# Fitting a nanobody to a DUF7352 protein

A methionine on a loop of the target, a DUF7352 domain-containing protein from Actinomycetes, sat among hydrophobic side chains of the starting nanobody. A histidine followed it in the chain, and another loop at the site carried a pair of aspartates. All structures and binding effects described here were computed, not measured.

Target sequence: MTRAIHRYEVPVDDCWHAVDLTGEIVHVDSRSMHTVEIWAIHGPGEPTRRGFRVYGTGHPIPDDAIHVGTAIPPGGQLVWHLLELPETT

Starting nanobody: EVQLLESGGGEVQPGGSLRLSCAASGFTFSRSMMSWYRQAPGKQREWVSVILRSRTTYYAESVKGRFTISRDNAKNTLYLQMSSLRAEDTAVYYCAKGAWDGGKKTADDEFYWGQGTLVTVKP

Backbone model:
Amino acid sequence: MTRAIHRYEVPVDDCWHAVDLTGEIVHVDSRSMHTVEIWAIHGPGEPTRRGFRVYGTGHPIPDDAIHVGTAIPPGGQLVWHLLELPETT
Amino acid sequence: EVQLLESGGGEVQPGGSLRLSCAASGFTFSRSMMSWYRQAPGKQREWVSVILRSRTTYYAESVKGRFTISRDNAKNTLYLQMSSLRAEDTAVYYCAKGAWDGGKKTADDEFYWGQGTLVTVKP
């Protein structure tokens, strides 16, 4: 019944990172060059483990990755794109 | 416990070259994002370049093609090779460590900074 928006962090390090989420991602942003942040609805359901990775503009991405959001960290000279791998199969 | 020590600054003529070094200790260097920043007199500190743990690199537009960031993980050392130096490159240059050690955030969300090394390009 009770839902809230929770914040999660993904390092900028060229690695895939697991985040346990119960609901929809509503925002992606970056308040520092080293971290991309996810805001998602947190609710009473069973969490799903989802895999995320940050990519810079122009870098190749996997064919099966899904774009989640794009963030511009402070300074405006870098652009980070957050991608997700499908968790099934 | 994190320590960053820049060196290699000095005075140089326009068109010259310098190599800056940053000796790092107190953390797992090979798993950290490392950056160079600079601050000219009377100006805000500005980002110069970054190298990720995978050695992916990014550069500020003002230095692209002239500066090269690199790392030697065996020596825990970050480098900035500067060439084609211009008067506007005169600044104190700072080495910086990102907040992550691989997938683990360190205790602080802030960058850790070195003391800086002065680069002076004569007019």
């Amino acid at each position: 019944m009770t839902r809230a928006i929770h914040r999660y962090e993904v390092p900028v390090d060229d690695c895939w990172h697991a985040v346990d989420l119960t609901g929809e991602i509503v925002h992606v942003d970056s308040r520092s060059m080293h971290t991309v942040e996810i805001w998602a609805i947190h609710g009473p359901g069973e969490p799903t483990r989802r895999g995320f990775r940050v990519y810079g503009t122009g870098h190749p991405i996997p064919d099966d990755a899904i774009h989640v959001g794009t963030a511009i960290p402070p300074g405006g000279q870098l652009v980070w794109h957050l991608l997700e791998l499908p968790e099934t199969t | 416990e994190v320590q960053l020590l820049e060196s290699g600054g000095g005075e140089v003529q326009p068109g010259g070259s310098l190599r800056l070094s940053c000796a790092a200790s107190g953390f797992t260097f090979s798993r950290s994002m490392m950056s160079w920043y600079r601050q000219a007199p009377g100006k805000q500190r500005e980002w110069v370049s970054v190298i990720l743990r995978s050695r992916t690199t990014y550069y500020a537009e003002s230095v692209k093609g002239r500066f090269t960031i690199s790392r030697d993980n065996a020596k825990n050392t970050l480098y900035l090779q500067m060439s084609s130096l211009r008067a506007e490159d005169t600044a104190v240059y700072y080495c910086a460590k990102g907040a992550w050690d691989g997938g683990k955030k360190t205790a602080d969300d802030e960058f850790y900074w070195g003391q800086g090394t002065l680069v002076t390009v004569k007019p």

Residues are numbered sequentially along each chain, without an antibody numbering scheme. That methionine, target M33, touched the binder's own M33, Y37, W47, V50 and F111. The binder's CDR2 loop faced target D13 and D14, while CDR3 lay against target E9, P11 and H34. Each round made one replacement in the incumbent, the best design up to that point.

## The loops facing target H34 and D14

Round 1 made the replacement W100->Y in CDR3. The tryptophan had rested against target E9, P11 and H34, hydrogen bonding to T35 and the H34 backbone. Predicted binding was weaker. The variant could not be placed reliably, but tyrosine probably lacked the breadth and geometry to stand in for the indole ring.

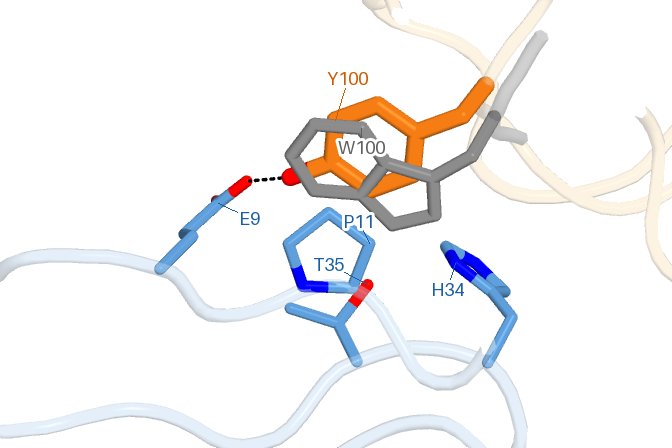
W100->Y, with the old side chain in gray, the new one in orange, and target E9, P11, H34 and T35 in blue. Throughout, dashed lines are the polar contacts of just the one model drawn; the discussion ignores those that don't recur across predictions.

Round 2 tried S54->G in CDR2, where the serine had touched target D14 and hydrogen bonded to it. The replacement was computed to be favorable and was carried forward. G54 bonded to D14 through its backbone, and binder T56 gained a backbone bond to the same residue. Glycine's flexibility may have let the loop turn its amides toward the aspartate.

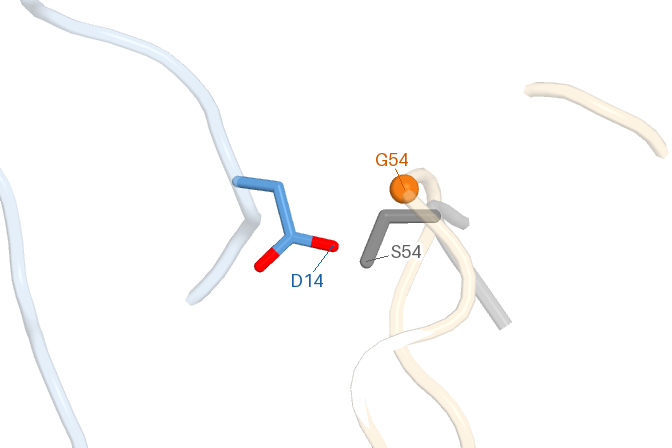
S54->G beside target D14.

In round 3, G98->A added a methyl group at a CDR3 position with no consistent target contact. Predicted binding weakened. A98 touched target H34, but binder A99 lost that contact, and W100 lost both its packing against target E9 and its bond to the H34 backbone. The methyl seemed to displace its neighbors.

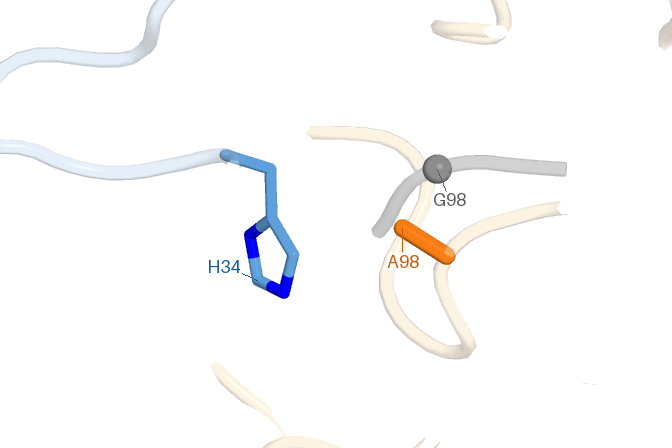
G98->A beside target H34.

Round 4 tested G103->N, replacing a CDR3 glycine that only grazed target P11 and H17. This was computed to be unfavorable. The asparagine found no lasting partner, binder W100 lost the same interactions as in round 3, and binder R53 came away from target C15. The loop may have needed a backbone shape that glycine adopts more easily.

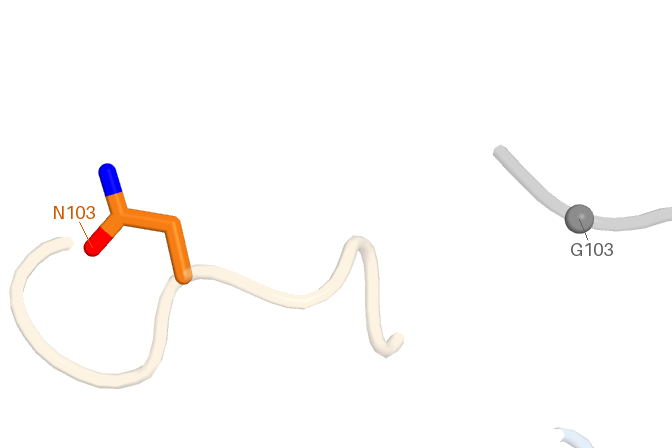
G103->N, with the old binder laid onto the new pose and no target residue close enough to draw.

## CDR2 and the base of CDR3

Round 5 brought T56->Y. The threonine had touched target H59 and bonded to D14 through both backbone and side chain. Predicted binding was about the same, so the incumbent stayed. Tyrosine lay against D14 and H59 without those hydrogen bonds, suggesting that added packing roughly paid for the lost polar contacts.

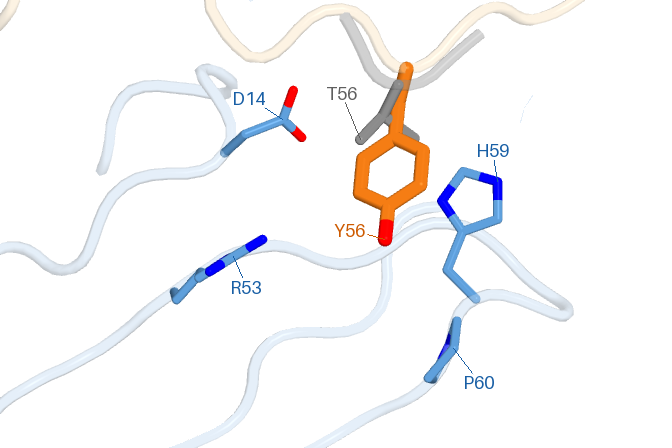
T56->Y among target D14, R53, H59 and P60.

In round 6, Y58->L replaced a tyrosine that had nestled against target G56, L78 and W80 and hydrogen bonded to the G56 backbone. Predicted binding was far weaker, and no dependable pose emerged. Leucine is shorter and has neither a flat ring nor a hydroxyl, so it probably could not span this patch.

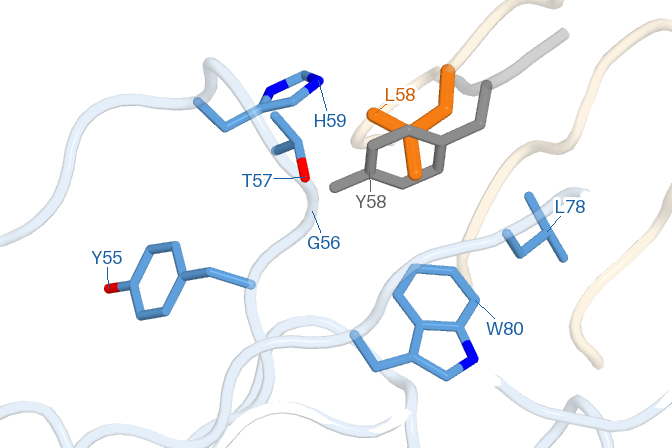
Y58->L with target residues including G56, H59, L78 and W80.

Round 7 swapped isomers with L52->I, where the leucine had lain along target V12, D13 and D14. The replacement was computed to be strongly unfavorable. The modelled complex was too uncertain to show why, though isoleucine branches closer to the backbone and may have fitted poorly against this loop.

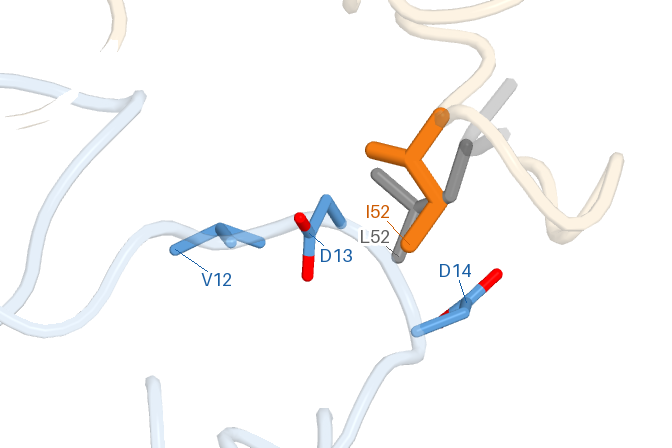
L52->I against target V12, D13 and D14.

Round 8 tried G98->S, again replacing the glycine that had no regular partner on the target. The incumbent kept the stronger predicted binding. Serine touched target H34 and hydrogen bonded to it, yet binder A99, W100 and R53 lost their packing on target H34, E9 and C15, respectively. As with alanine, a local gain apparently cost more elsewhere.

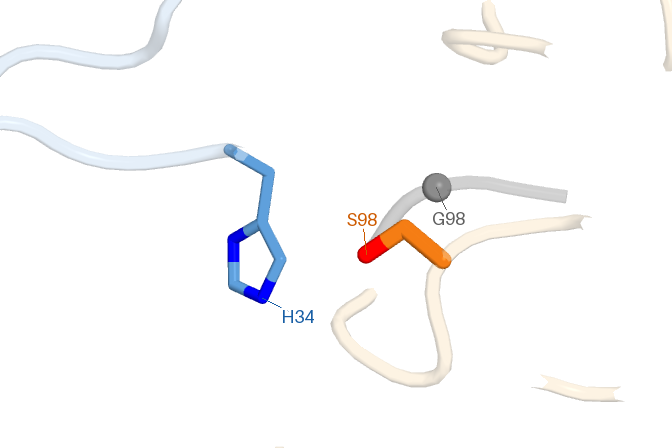
G98->S next to target H34.

Next door, round 9 made K97->R at a lysine with no persistent target contact. Although the charge was preserved, predicted binding became much weaker. No trustworthy pose resulted, and the contacts did not explain the loss. The bulkier guanidinium group might have disturbed the base of CDR3.

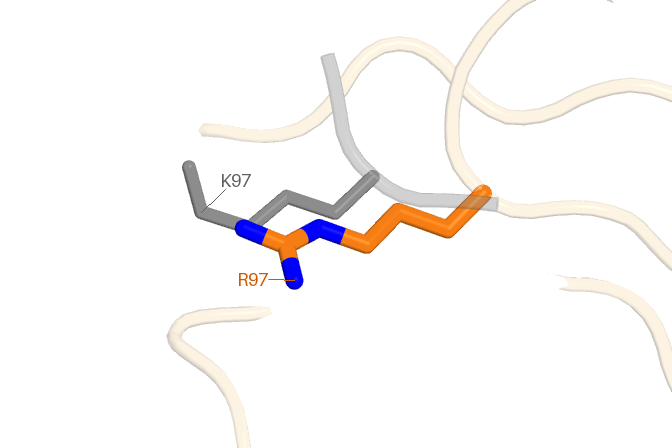
K97->R, with no target residue near enough to be shown.

Round 10 put a charge against target V12, D13 and D14, the leucine's packing partners, with L52->K. This was computed to be highly unfavorable, and the binder's placement was uncertain. Despite the nearby aspartates, a flexible lysine was probably a poor substitute for leucine's compact hydrophobic shape.

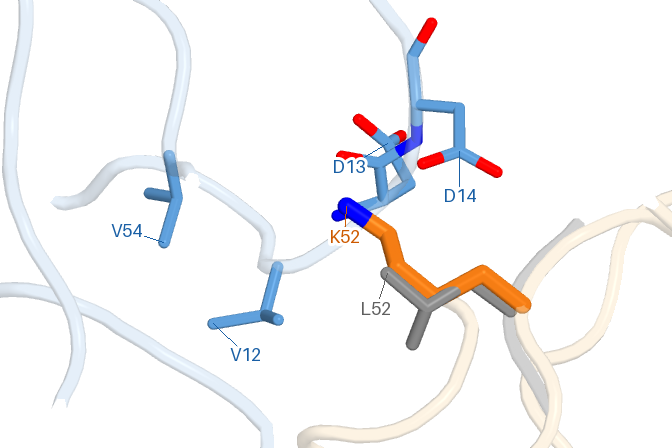
L52->K laid onto the earlier design's pose, with target V12, D13, D14 and V54.

In round 11, Y58->M exchanged the ring that met target G56, L78 and W80 for a flexible chain. Predicted binding was weaker. Methionine still reached those residues, but the bond to the G56 backbone disappeared and the pose shifted. Its length may explain why it fared better than leucine, while only tyrosine supplied both a ring and a hydroxyl.

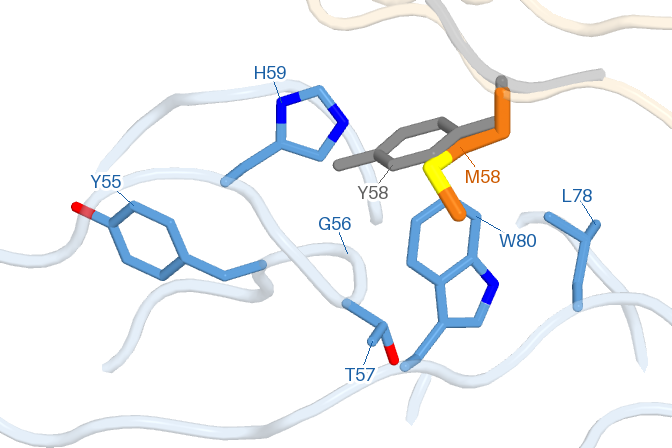
Y58->M with target residues including G56, H59, L78 and W80.

Round 12 tested L52->N at the leucine lining target V12, D13 and D14. Predicted binding fell sharply, leaving no reliable complex to inspect. Asparagine resembles leucine in outline but is polar. Together with isoleucine and lysine, it suggested that this position depended on both shape and hydrophobicity.

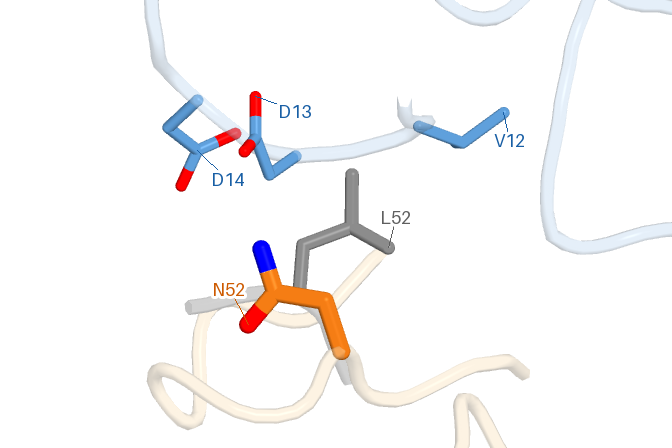
L52->N alongside target V12, D13 and D14.

With G98->W, round 13 placed the largest side chain where glycine had made no sustained target contact. The replacement was computed to be very unfavorable. Its contacts could not be read with confidence, but crowding near target H34 would fit the milder losses with alanine and serine.

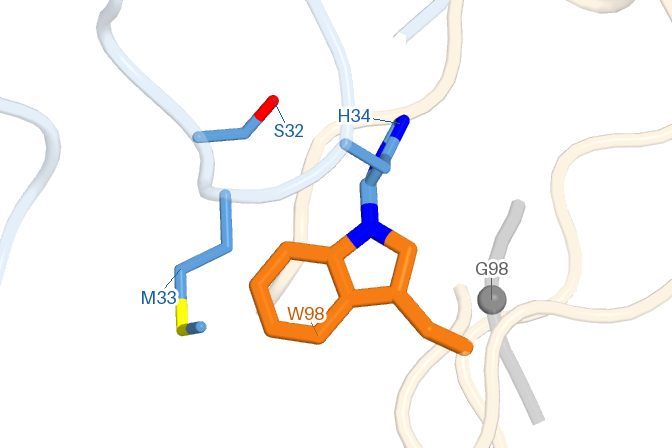
G98->W near target S32, M33 and H34.

## The CDR2 turn and the contact with target H34

Round 14 removed a methyl group with T56->S, at the threonine that bonded to target D14 and leaned on H59. Predicted binding was stronger, and this variant became the incumbent. Serine kept the backbone and side-chain bonds to D14 while giving up H59, and binder G54 gained a backbone-to-backbone bond with target D13. Unlike tyrosine, serine kept a hydroxyl close to the main chain, and its smaller size may have let the turn settle closer.

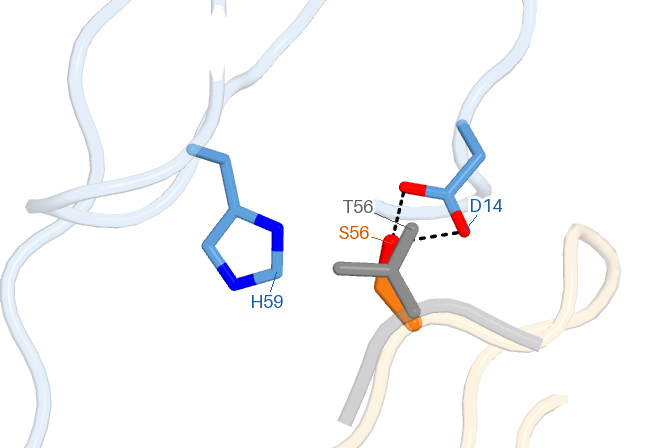
T56->S with target D14 and H59.

Round 15 made A99->P in CDR3, where alanine had touched target H34. The replacement was computed to be favorable and joined G54 and S56 in the incumbent. Proline kept the H34 contact. The only new feature was binder K105 approaching the like-charged target R7, which did not explain the gain. Proline may instead have stiffened the loop in a suitable shape.

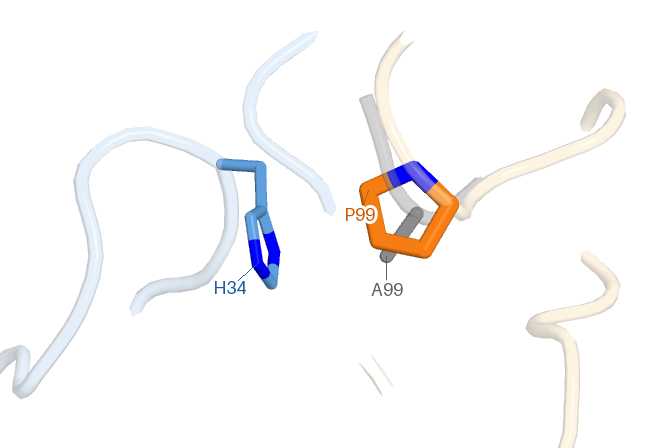
A99->P against target H34.

In round 16, R55->K replaced a binder arginine that had bonded to target D14 through its backbone. Predicted binding was essentially unchanged, and the incumbent was retained. Lysine kept that bond, while binder K105 no longer sat close to target R7. A main-chain contact presumably worked equally well with either residue.

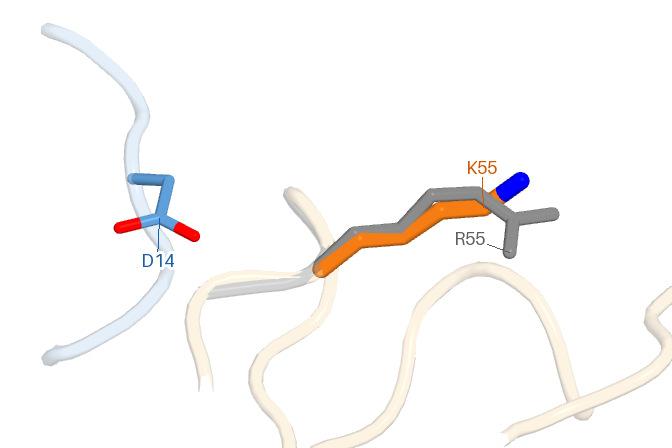
R55->K near target D14.

Round 17 tried R55->Y at the same arginine, whose link to the target was its backbone bond to D14. The effect was computed to be about neutral, so arginine stayed. The bond survived again, suggesting that the side chain's positive charge mattered little here.

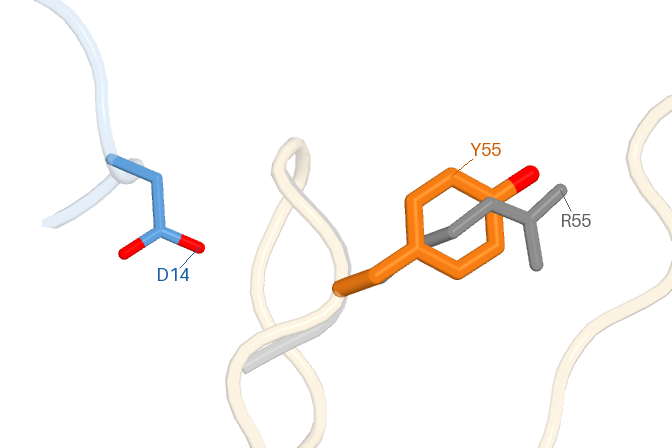
R55->Y near target D14.

## The whole interface

The best design in the series carried S54->G, T56->S and A99->P. Its predicted binding was far stronger than that of the starting nanobody, and its interface was modelled with confidence.

Best design: EVQLLESGGGEVQPGGSLRLSCAASGFTFSRSMMSWYRQAPGKQREWVSVILRGRSTYYAESVKGRFTISRDNAKNTLYLQMSSLRAEDTAVYYCAKGPWDGGKKTADDEFYWGQGTLVTVKP

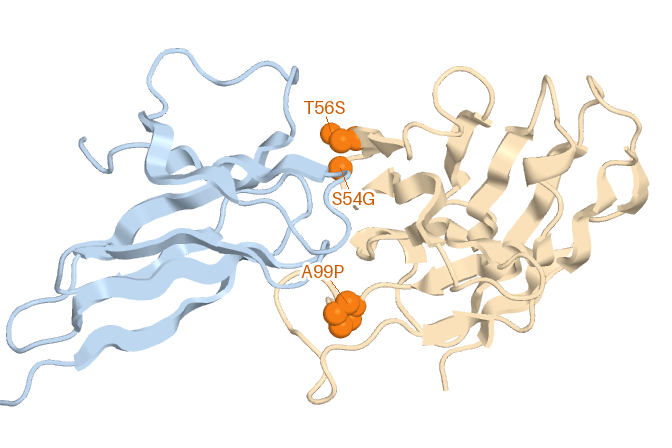
The whole final complex, with the target in pale blue, the binder in pale orange and the side chains that differ from the start as orange spheres.

In CDR2, the predictions favored leucine at binder position 52 against target V12 to D14, and tyrosine at 58 against target G56, H59, L78 and W80. Between them, they favored glycine at 54 and serine at 56, in a turn that offered backbone hydrogen bonds to the target's aspartates. Binder position 55 tolerated both lysine and tyrosine.

In CDR3, they favored glycine at 98, proline at 99 and tryptophan at 100 around target H34, with binder K97 and G103 left in place. The hydrophobic cluster around target M33 was present in both the starting and best designs, as were the salt bridges from binder R53 to target D13 and binder K105 to target E9, but none was tested directly.

For predicted binding, the changes to avoid were adding a side chain at binder position 98, giving up the large aromatics at 58 and 100, and altering the shape or polarity of L52. Even replacements as conservative as L52->I and K97->R carried large computed penalties.